# Minibinder replacements against a divergent 4Fe-4S mono-cluster protein

The target is a bacterial divergent 4Fe-4S mono-cluster domain-containing protein, and the sequence here may cover just one domain.

Target sequence: MKKAYEGKDVTVYFDSEVCIHSGHCVKSLPSVFDVKKRPWIEADGAEAEEVMRVIDGCPSGALSYERREANGTETSGT

Starting minibinder, 89 residues: SNMYELSVKEYIAALREGAKKNPDFAKYIRKIIKKLETMEDEDLEPVIRGFLVKLILALRNAKSKQEIKDFFRRSKDFIRIMFGVNVNL

Structure prediction before any mutation:
Amino acid sequence: MKKAYEGKDVTVYFDSEVCIHSGHCVKSLPSVFDVKKRPWIEADGAEAEEVMRVIDGCPSGALSYERREANGTETSGT
Amino acid sequence: SNMYELSVKEYIAALREGAKKNPDFAKYIRKIIKKLETMEDEDLEPVIRGFLVKLILALRNAKSKQEIKDFFRRSKDFIRIMFGVNVNL
Repeated sequence: MKKAYEGKDVTVYFDSEVCIHSGHCVKSLPSVFDVKKRPWIEADGAEAEEVMRVIDGCPSGALSYERREANGTETSGT
Repeated sequence: SNMYELSVKEYIAALREGAKKNPDFAKYIRKIIKKLETMEDEDLEPVIRGFLVKLILALRNAKSKQEIKDFFRRSKDFIRIMFGVNVNL
């Protein structure tokens, strides 16, 4: 099951079972992906467009995202 | 049992067994253990847990040294960033 990391403009999802641990996202965007922090993903650590661009480059598909609606709090059913 | 829910101590114990079974990789495994010894269970984010589970399973189940080599090579940047360990394989 994916874990969600909510930001103001984007929610980031991470699946630890799918991850191949290449280090791509940590290397590419350390303000968002910092394996030494808890939580290790800060979705507001960069502009949403930059977050989405780096996730699109994820080699395993372990990371995904959902742009949030303007009302600031949108939940999808599981 | 769910390997994604182990304590730091349980991961360390499993890695020690993996190092005994795989002496060619023991120096890297011991360095990873050394970093883990500075951590608490609450520090184990899903990305770290996922890595540890896959490493332990690779050490237990690999059919050849090459499979373990390939795991370390693929994860080289992650291991350097998370554990401060430079992999040269």

The site on the target takes in a loop from S16 to G23, loop residues V35, K36, R38 and W40, helical V26 and K27, and strand residues K3, Y5 and F14. The binder meets it mainly with helices 3 and 4 and the loop before helix 3.

None of these binders has been made or tested, so all structures and outcomes are predictions. Each round makes replacements in the binder and compares the result with the parent sequence, the best design so far.

## Round 1: E to P at position 45, M to A at position 82

Binder loop residue E45 lies against target R38, P39 and W40 and hydrogen-bonds to the backbone of that tryptophan. In helix 4, binder M82 touches target V35. The double variant is predicted to bind tighter and becomes the parent sequence.

The proline rests on target W40, and the alanine only grazes target V35. Binder P46 and I48 gain contacts with target K3 and V35 respectively, and binder S75 hydrogen-bonds to the target H21 backbone. A stiffer loop or reduced bulk may improve the seating, but neither replacement can be credited alone.

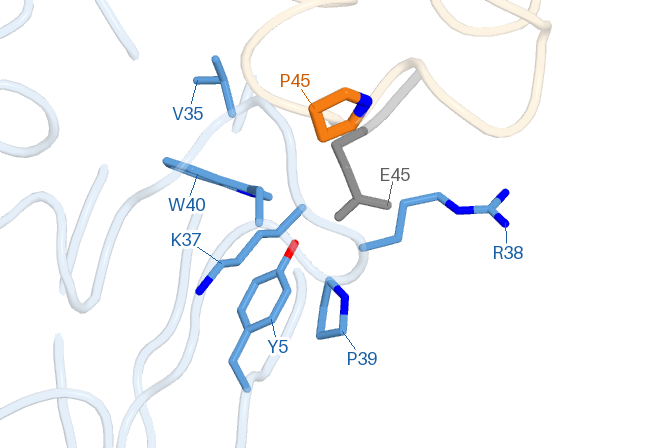
E to P at position 45, with the old side chain gray, the new one orange, and target residues including R38, P39 and W40 blue. Here and below, any dashes link polar atoms that lie close in one sampled model; the text goes by what most predictions agree on, which may be fewer bonds.

## Round 2: F to S at position 78

Binder F78, in helix 4, sits against target H21 and G23. With serine, the modelled complex seems much more loosely bound, and the parent sequence stays.

No reliable binding arrangement emerges. A small polar side chain probably cannot replace the broad surface that the ring lays on the target loop.

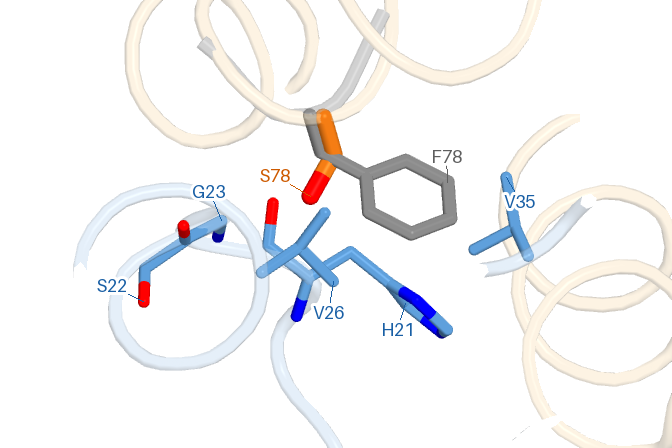
F to S at position 78, near target H21, S22 and G23.

## Round 3: P to L at position 45

Binder loop residue P45 touches target W40. Leucine appears to impair predicted binding severely and is dropped.

The variant's placement is too uncertain to assign contacts. Leucine's branched bulk may fit this loop poorly, and it lacks proline's backbone restraint.

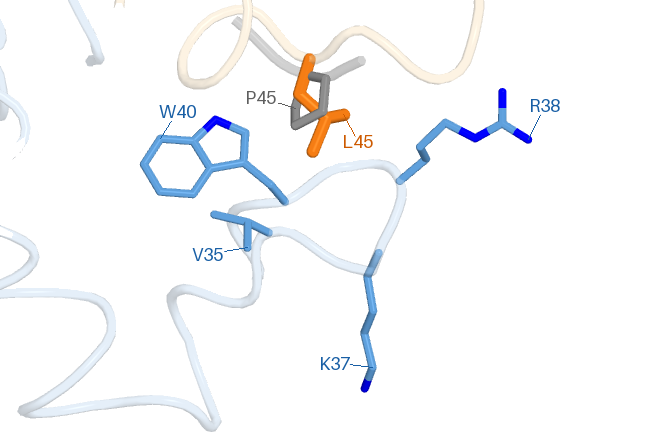
P to L at position 45, near target V35, R38 and W40.

## Round 4: P to F at position 46

Binder P46, in helix 3, contacts target K3 and F14. The predicted interface with phenylalanine is about as good as that of the parent sequence, which is retained.

The ring keeps both contacts and reaches target S16. Other contacts shift: binder V47 trades target F14 for V35, and binder P45 leaves target W40. Gains and losses may roughly cancel.

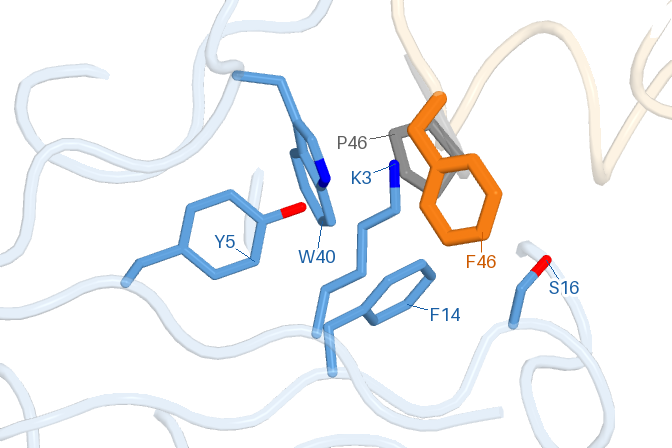
P to F at position 46, near target K3, F14 and S16.

## Round 5: V to I at position 47, F to R at position 78

Binder V47, in helix 3, touches target F14 and W40, while binder F78 touches target H21 and G23. The variant is predicted to bind far more weakly than the parent sequence and is discarded.

It has no dependable docked structure. Isoleucine may crowd the target's aromatic rings, or arginine may put charge where a ring fits better. This round cannot separate the two.

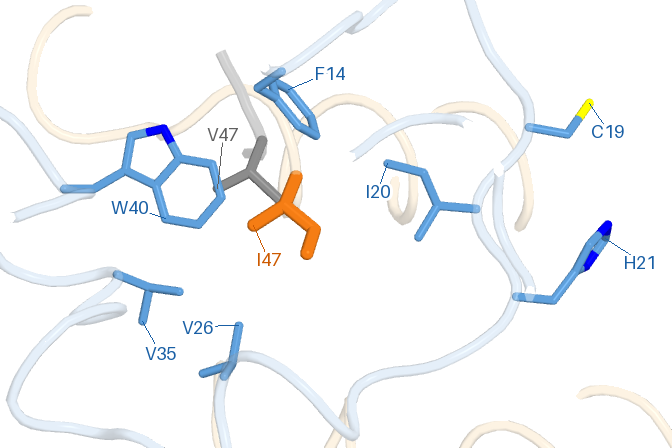
V to I at position 47, near target F14, H21 and W40.

## Round 6: F to W at position 71, A to M at position 82

In binder helix 4, F71 has no consistent target contact, and A82 just brushes target V35. With both replacements, the computed complex seems far looser, so neither is kept.

The binder cannot be placed with confidence. Methionine is accommodated in the starting design, so tryptophan may be disturbing the binder's own packing, although methionine could also suit the current parent sequence less well.

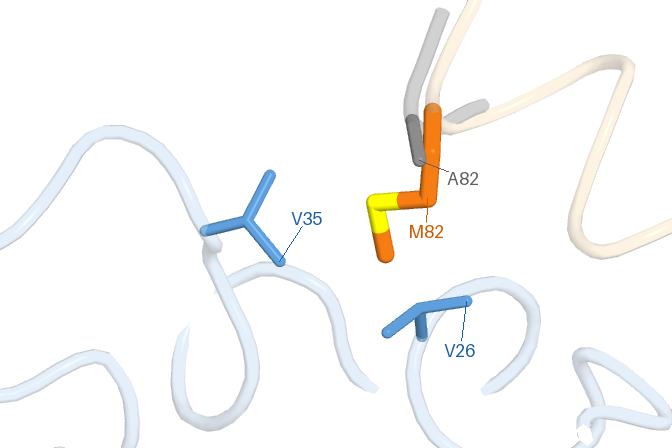
A to M at position 82, near target V26 and V35.

## Round 7: K to E at position 35

Binder K35, in helix 2, makes no lasting contact with the target. Glutamate appears to improve predicted binding and joins the parent sequence.

It has no steady partner here either, so contacts do not explain the gain. The charge reversal might favor long-range attraction to basic target residues such as K36 and R38.

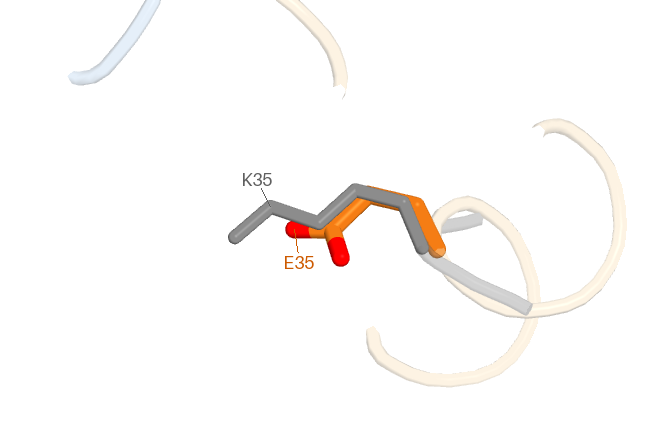
K to E at position 35, with no target residue close enough to draw.

## Round 8: R to K at position 74

Binder R74, in helix 4, lightly touches target I20, H21 and S22. The predicted interface with lysine is likely worse than that of the parent sequence, so arginine stays.

Lysine skims the same residues. Binder K54 swaps its hydrogen bond to target H21 for one to the target E17 backbone, and the binder V47 backbone bonds to target H21. These shifts offer no clear reason for the loss.

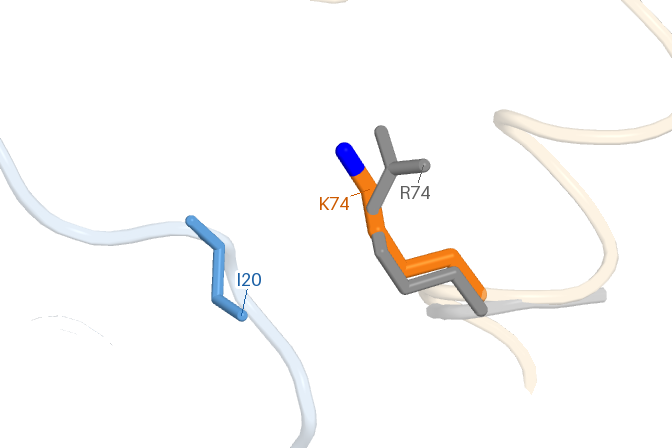
R to K at position 74, near target I20.

## Round 9: F to R at position 78

Binder F78, which covers target H21 and G23, now changes to arginine alone. The variant is expected to bind much more weakly and is set aside.

No trustworthy complex results. Taken with serine, this suggests that the spot needs a flat, nonpolar surface, which neither a short polar nor a long charged side chain supplies.

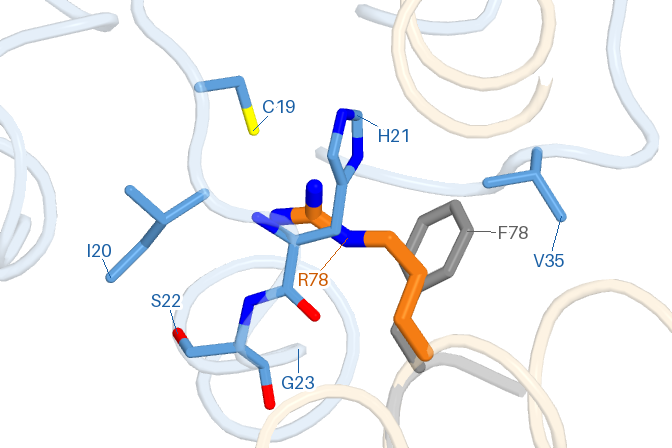
F to R at position 78, laid onto the earlier design's pose near target H21, S22 and G23.

## Round 10: E to S at position 42

Binder loop residue E42 hydrogen-bonds through its backbone to target R38. With serine, the modelled complex seems more loosely bound, and glutamate stays.

The backbone bond survives, so the contacts leave the result unexplained. Removing a negative charge near a basic target loop is a plausible cause.

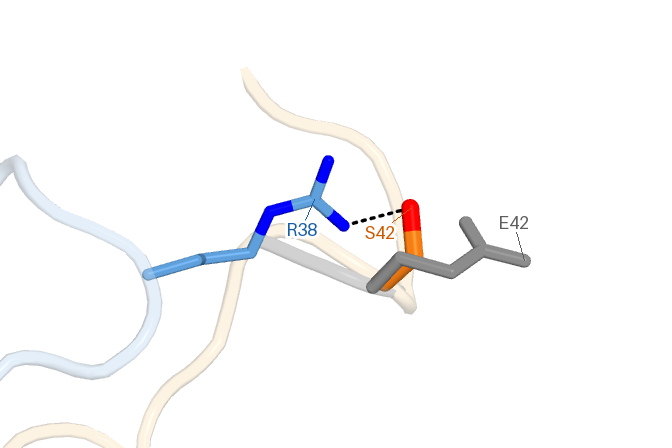
E to S at position 42, near target R38.

## Round 11: P to L at position 45

Binder P45 still rests on target W40, now in a parent sequence carrying E35. Leucine again appears to impair predicted binding greatly and is not kept.

This time it is seen touching target V35, R38 and W40, but binder P46 loses target F14 and binder I48 loses target V35. Leucine may gain its own contacts by unseating the start of helix 3.

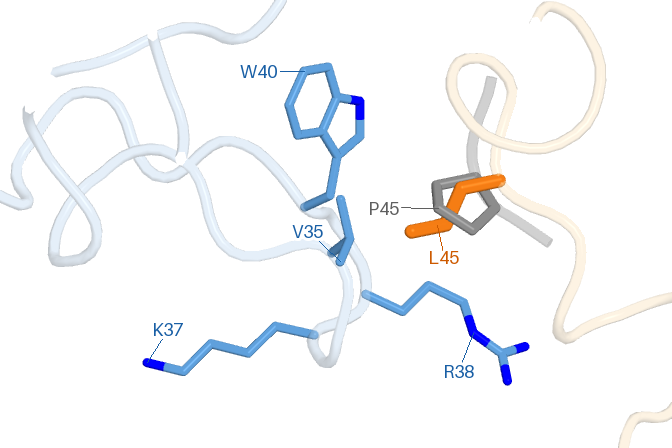
P to L at position 45, beside target V35, R38 and W40.

## Round 12: V to Y at position 47

Binder V47 nestles against target F14 and W40. The predicted interface with tyrosine is likely far worse than that of the parent sequence, and valine remains.

The variant finds no convincing placement. Tyrosine is probably too large for the space beside the two target rings.

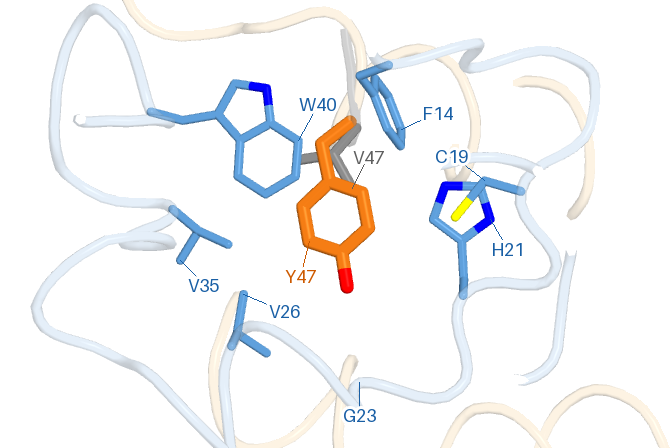
V to Y at position 47, near target F14, H21 and W40.

## Round 13: A to K at position 82

Binder A82 makes glancing contact with target V35 and K36. The lysine variant is predicted to bind far more weakly and is dropped.

Its contacts cannot be established. A long, positive side chain may be unwelcome beside a nonpolar valine and another lysine.

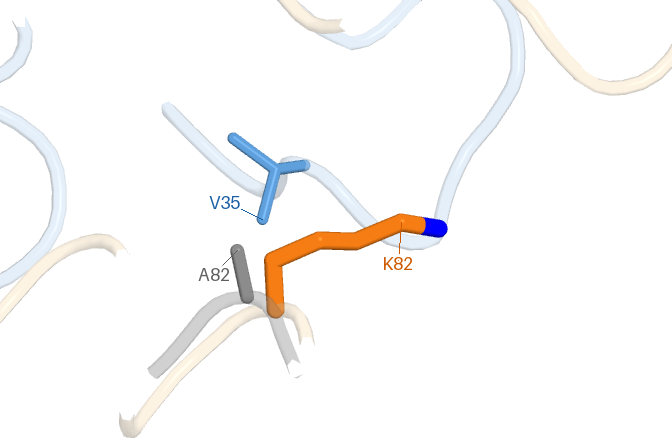
A to K at position 82, near target V35.

## Round 14: I to V at position 81

Binder I81, in helix 4, leans on target V26 and K27. With valine, the computed complex seems much more loosely bound, so isoleucine stays.

Valine keeps target V26 but no longer reaches target K27, and target H21 changes hydrogen-bond partner from binder K54 to the binder V47 backbone. Isoleucine's extra carbon probably matters for spanning the two helical target residues.

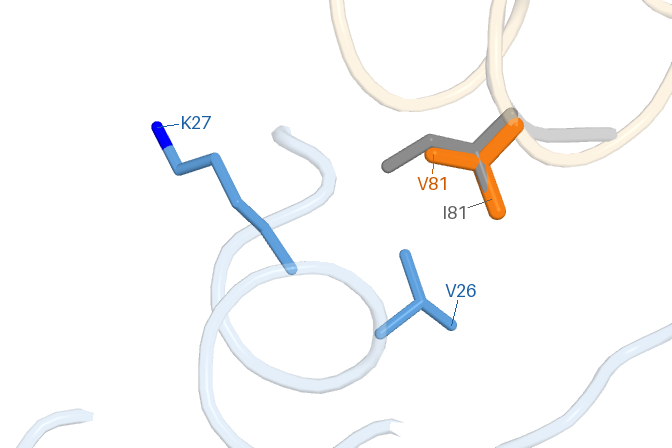
I to V at position 81, near target V26 and K27.

## Round 15: S to R at position 75

Binder S75, in helix 4, hydrogen-bonds to the target H21 backbone. Arginine appears to improve predicted binding and is carried forward.

It bonds to the target I20 backbone and lies against target H21. That histidine loses binder K54 and gains a bond to the binder V47 backbone. Target R38 gains contact with binder P45 and exchanges a salt bridge with binder D43 for a bond to its backbone. Arginine's length may help by supplying both packing and a hydrogen bond.

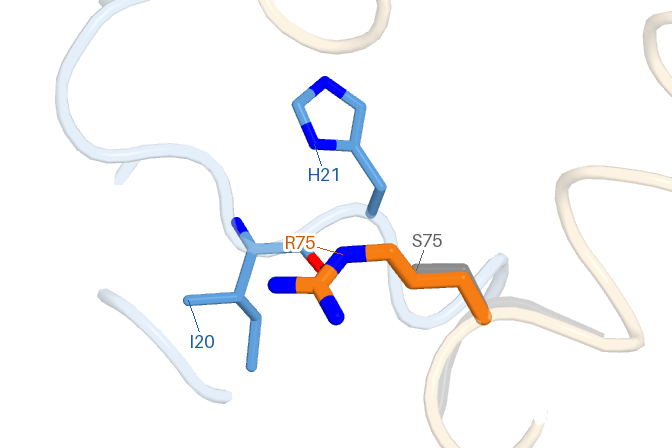
S to R at position 75, near target I20 and H21.

## Round 16: E to S at position 42

In this parent sequence, binder E42 has no persistent target contact. The predicted interface with serine is likely far worse, and glutamate is retained.

Serine also lacks a partner, so contacts do not account for the drop. As in round 10, lost charge attraction is possible, as is a change in loop shape.

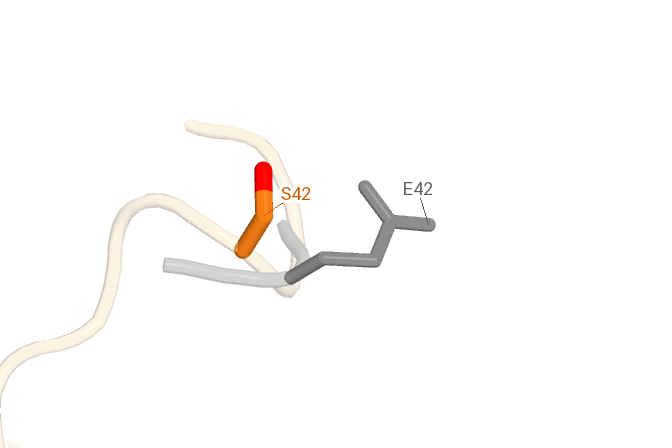
E to S at position 42, with no target residue close enough to draw.

## The best design

The round 15 design is the best overall, with a confidently modelled interface and far better predicted binding than the start. It carries K to E at position 35, E to P at position 45, S to R at position 75 and M to A at position 82.

Final sequence: SNMYELSVKEYIAALREGAKKNPDFAKYIRKIIKELETMEDEDLPPVIRGFLVKLILALRNAKSKQEIKDFFRRRKDFIRIAFGVNVNL

In its model, target K36 forms a salt bridge with binder E35 and a hydrogen bond with the binder A82 backbone. The salt bridge fits the charge explanation suggested in round 7.

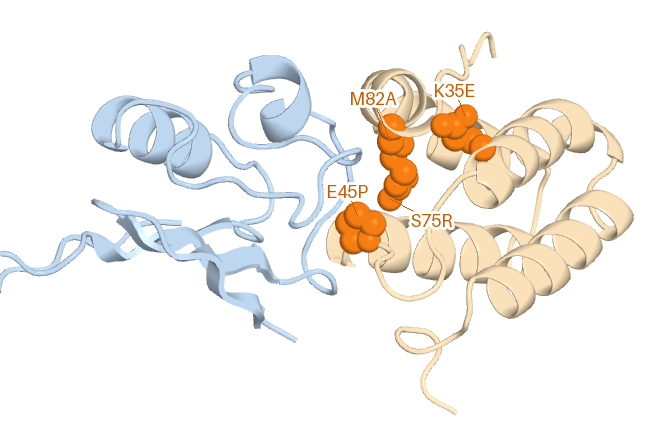
The whole final complex, with the target pale blue, the binder pale orange, and side chains that differ from the start as orange spheres.

## What this target wants from a binder

The predictions favor closely fitted nonpolar side chains on the binder: proline at 45 against target W40, compact valine at 47 against target F14 and W40, phenylalanine at 78 over target H21 and G23, and isoleucine at 81 across target V26 and K27. Alanine suits position 82, while position 46 accepts proline or phenylalanine.

Around this core, they favor arginine at binder positions 74 and 75 and glutamate at 35 and 42, the acids perhaps complementing the target's basic loop. Binder F51 on target H21, binder K54 on the target loop backbone and binder D77 paired with target K27 also form part of the interface, though no replacement tests them.

The predictions argue against polar or charged side chains at 78, a large ring at 47, leucine at 45, lysine at 82 and a shorter side chain at 81. They also disfavor exchanging the acid at 42 for serine, even when it has no steady contact with the target.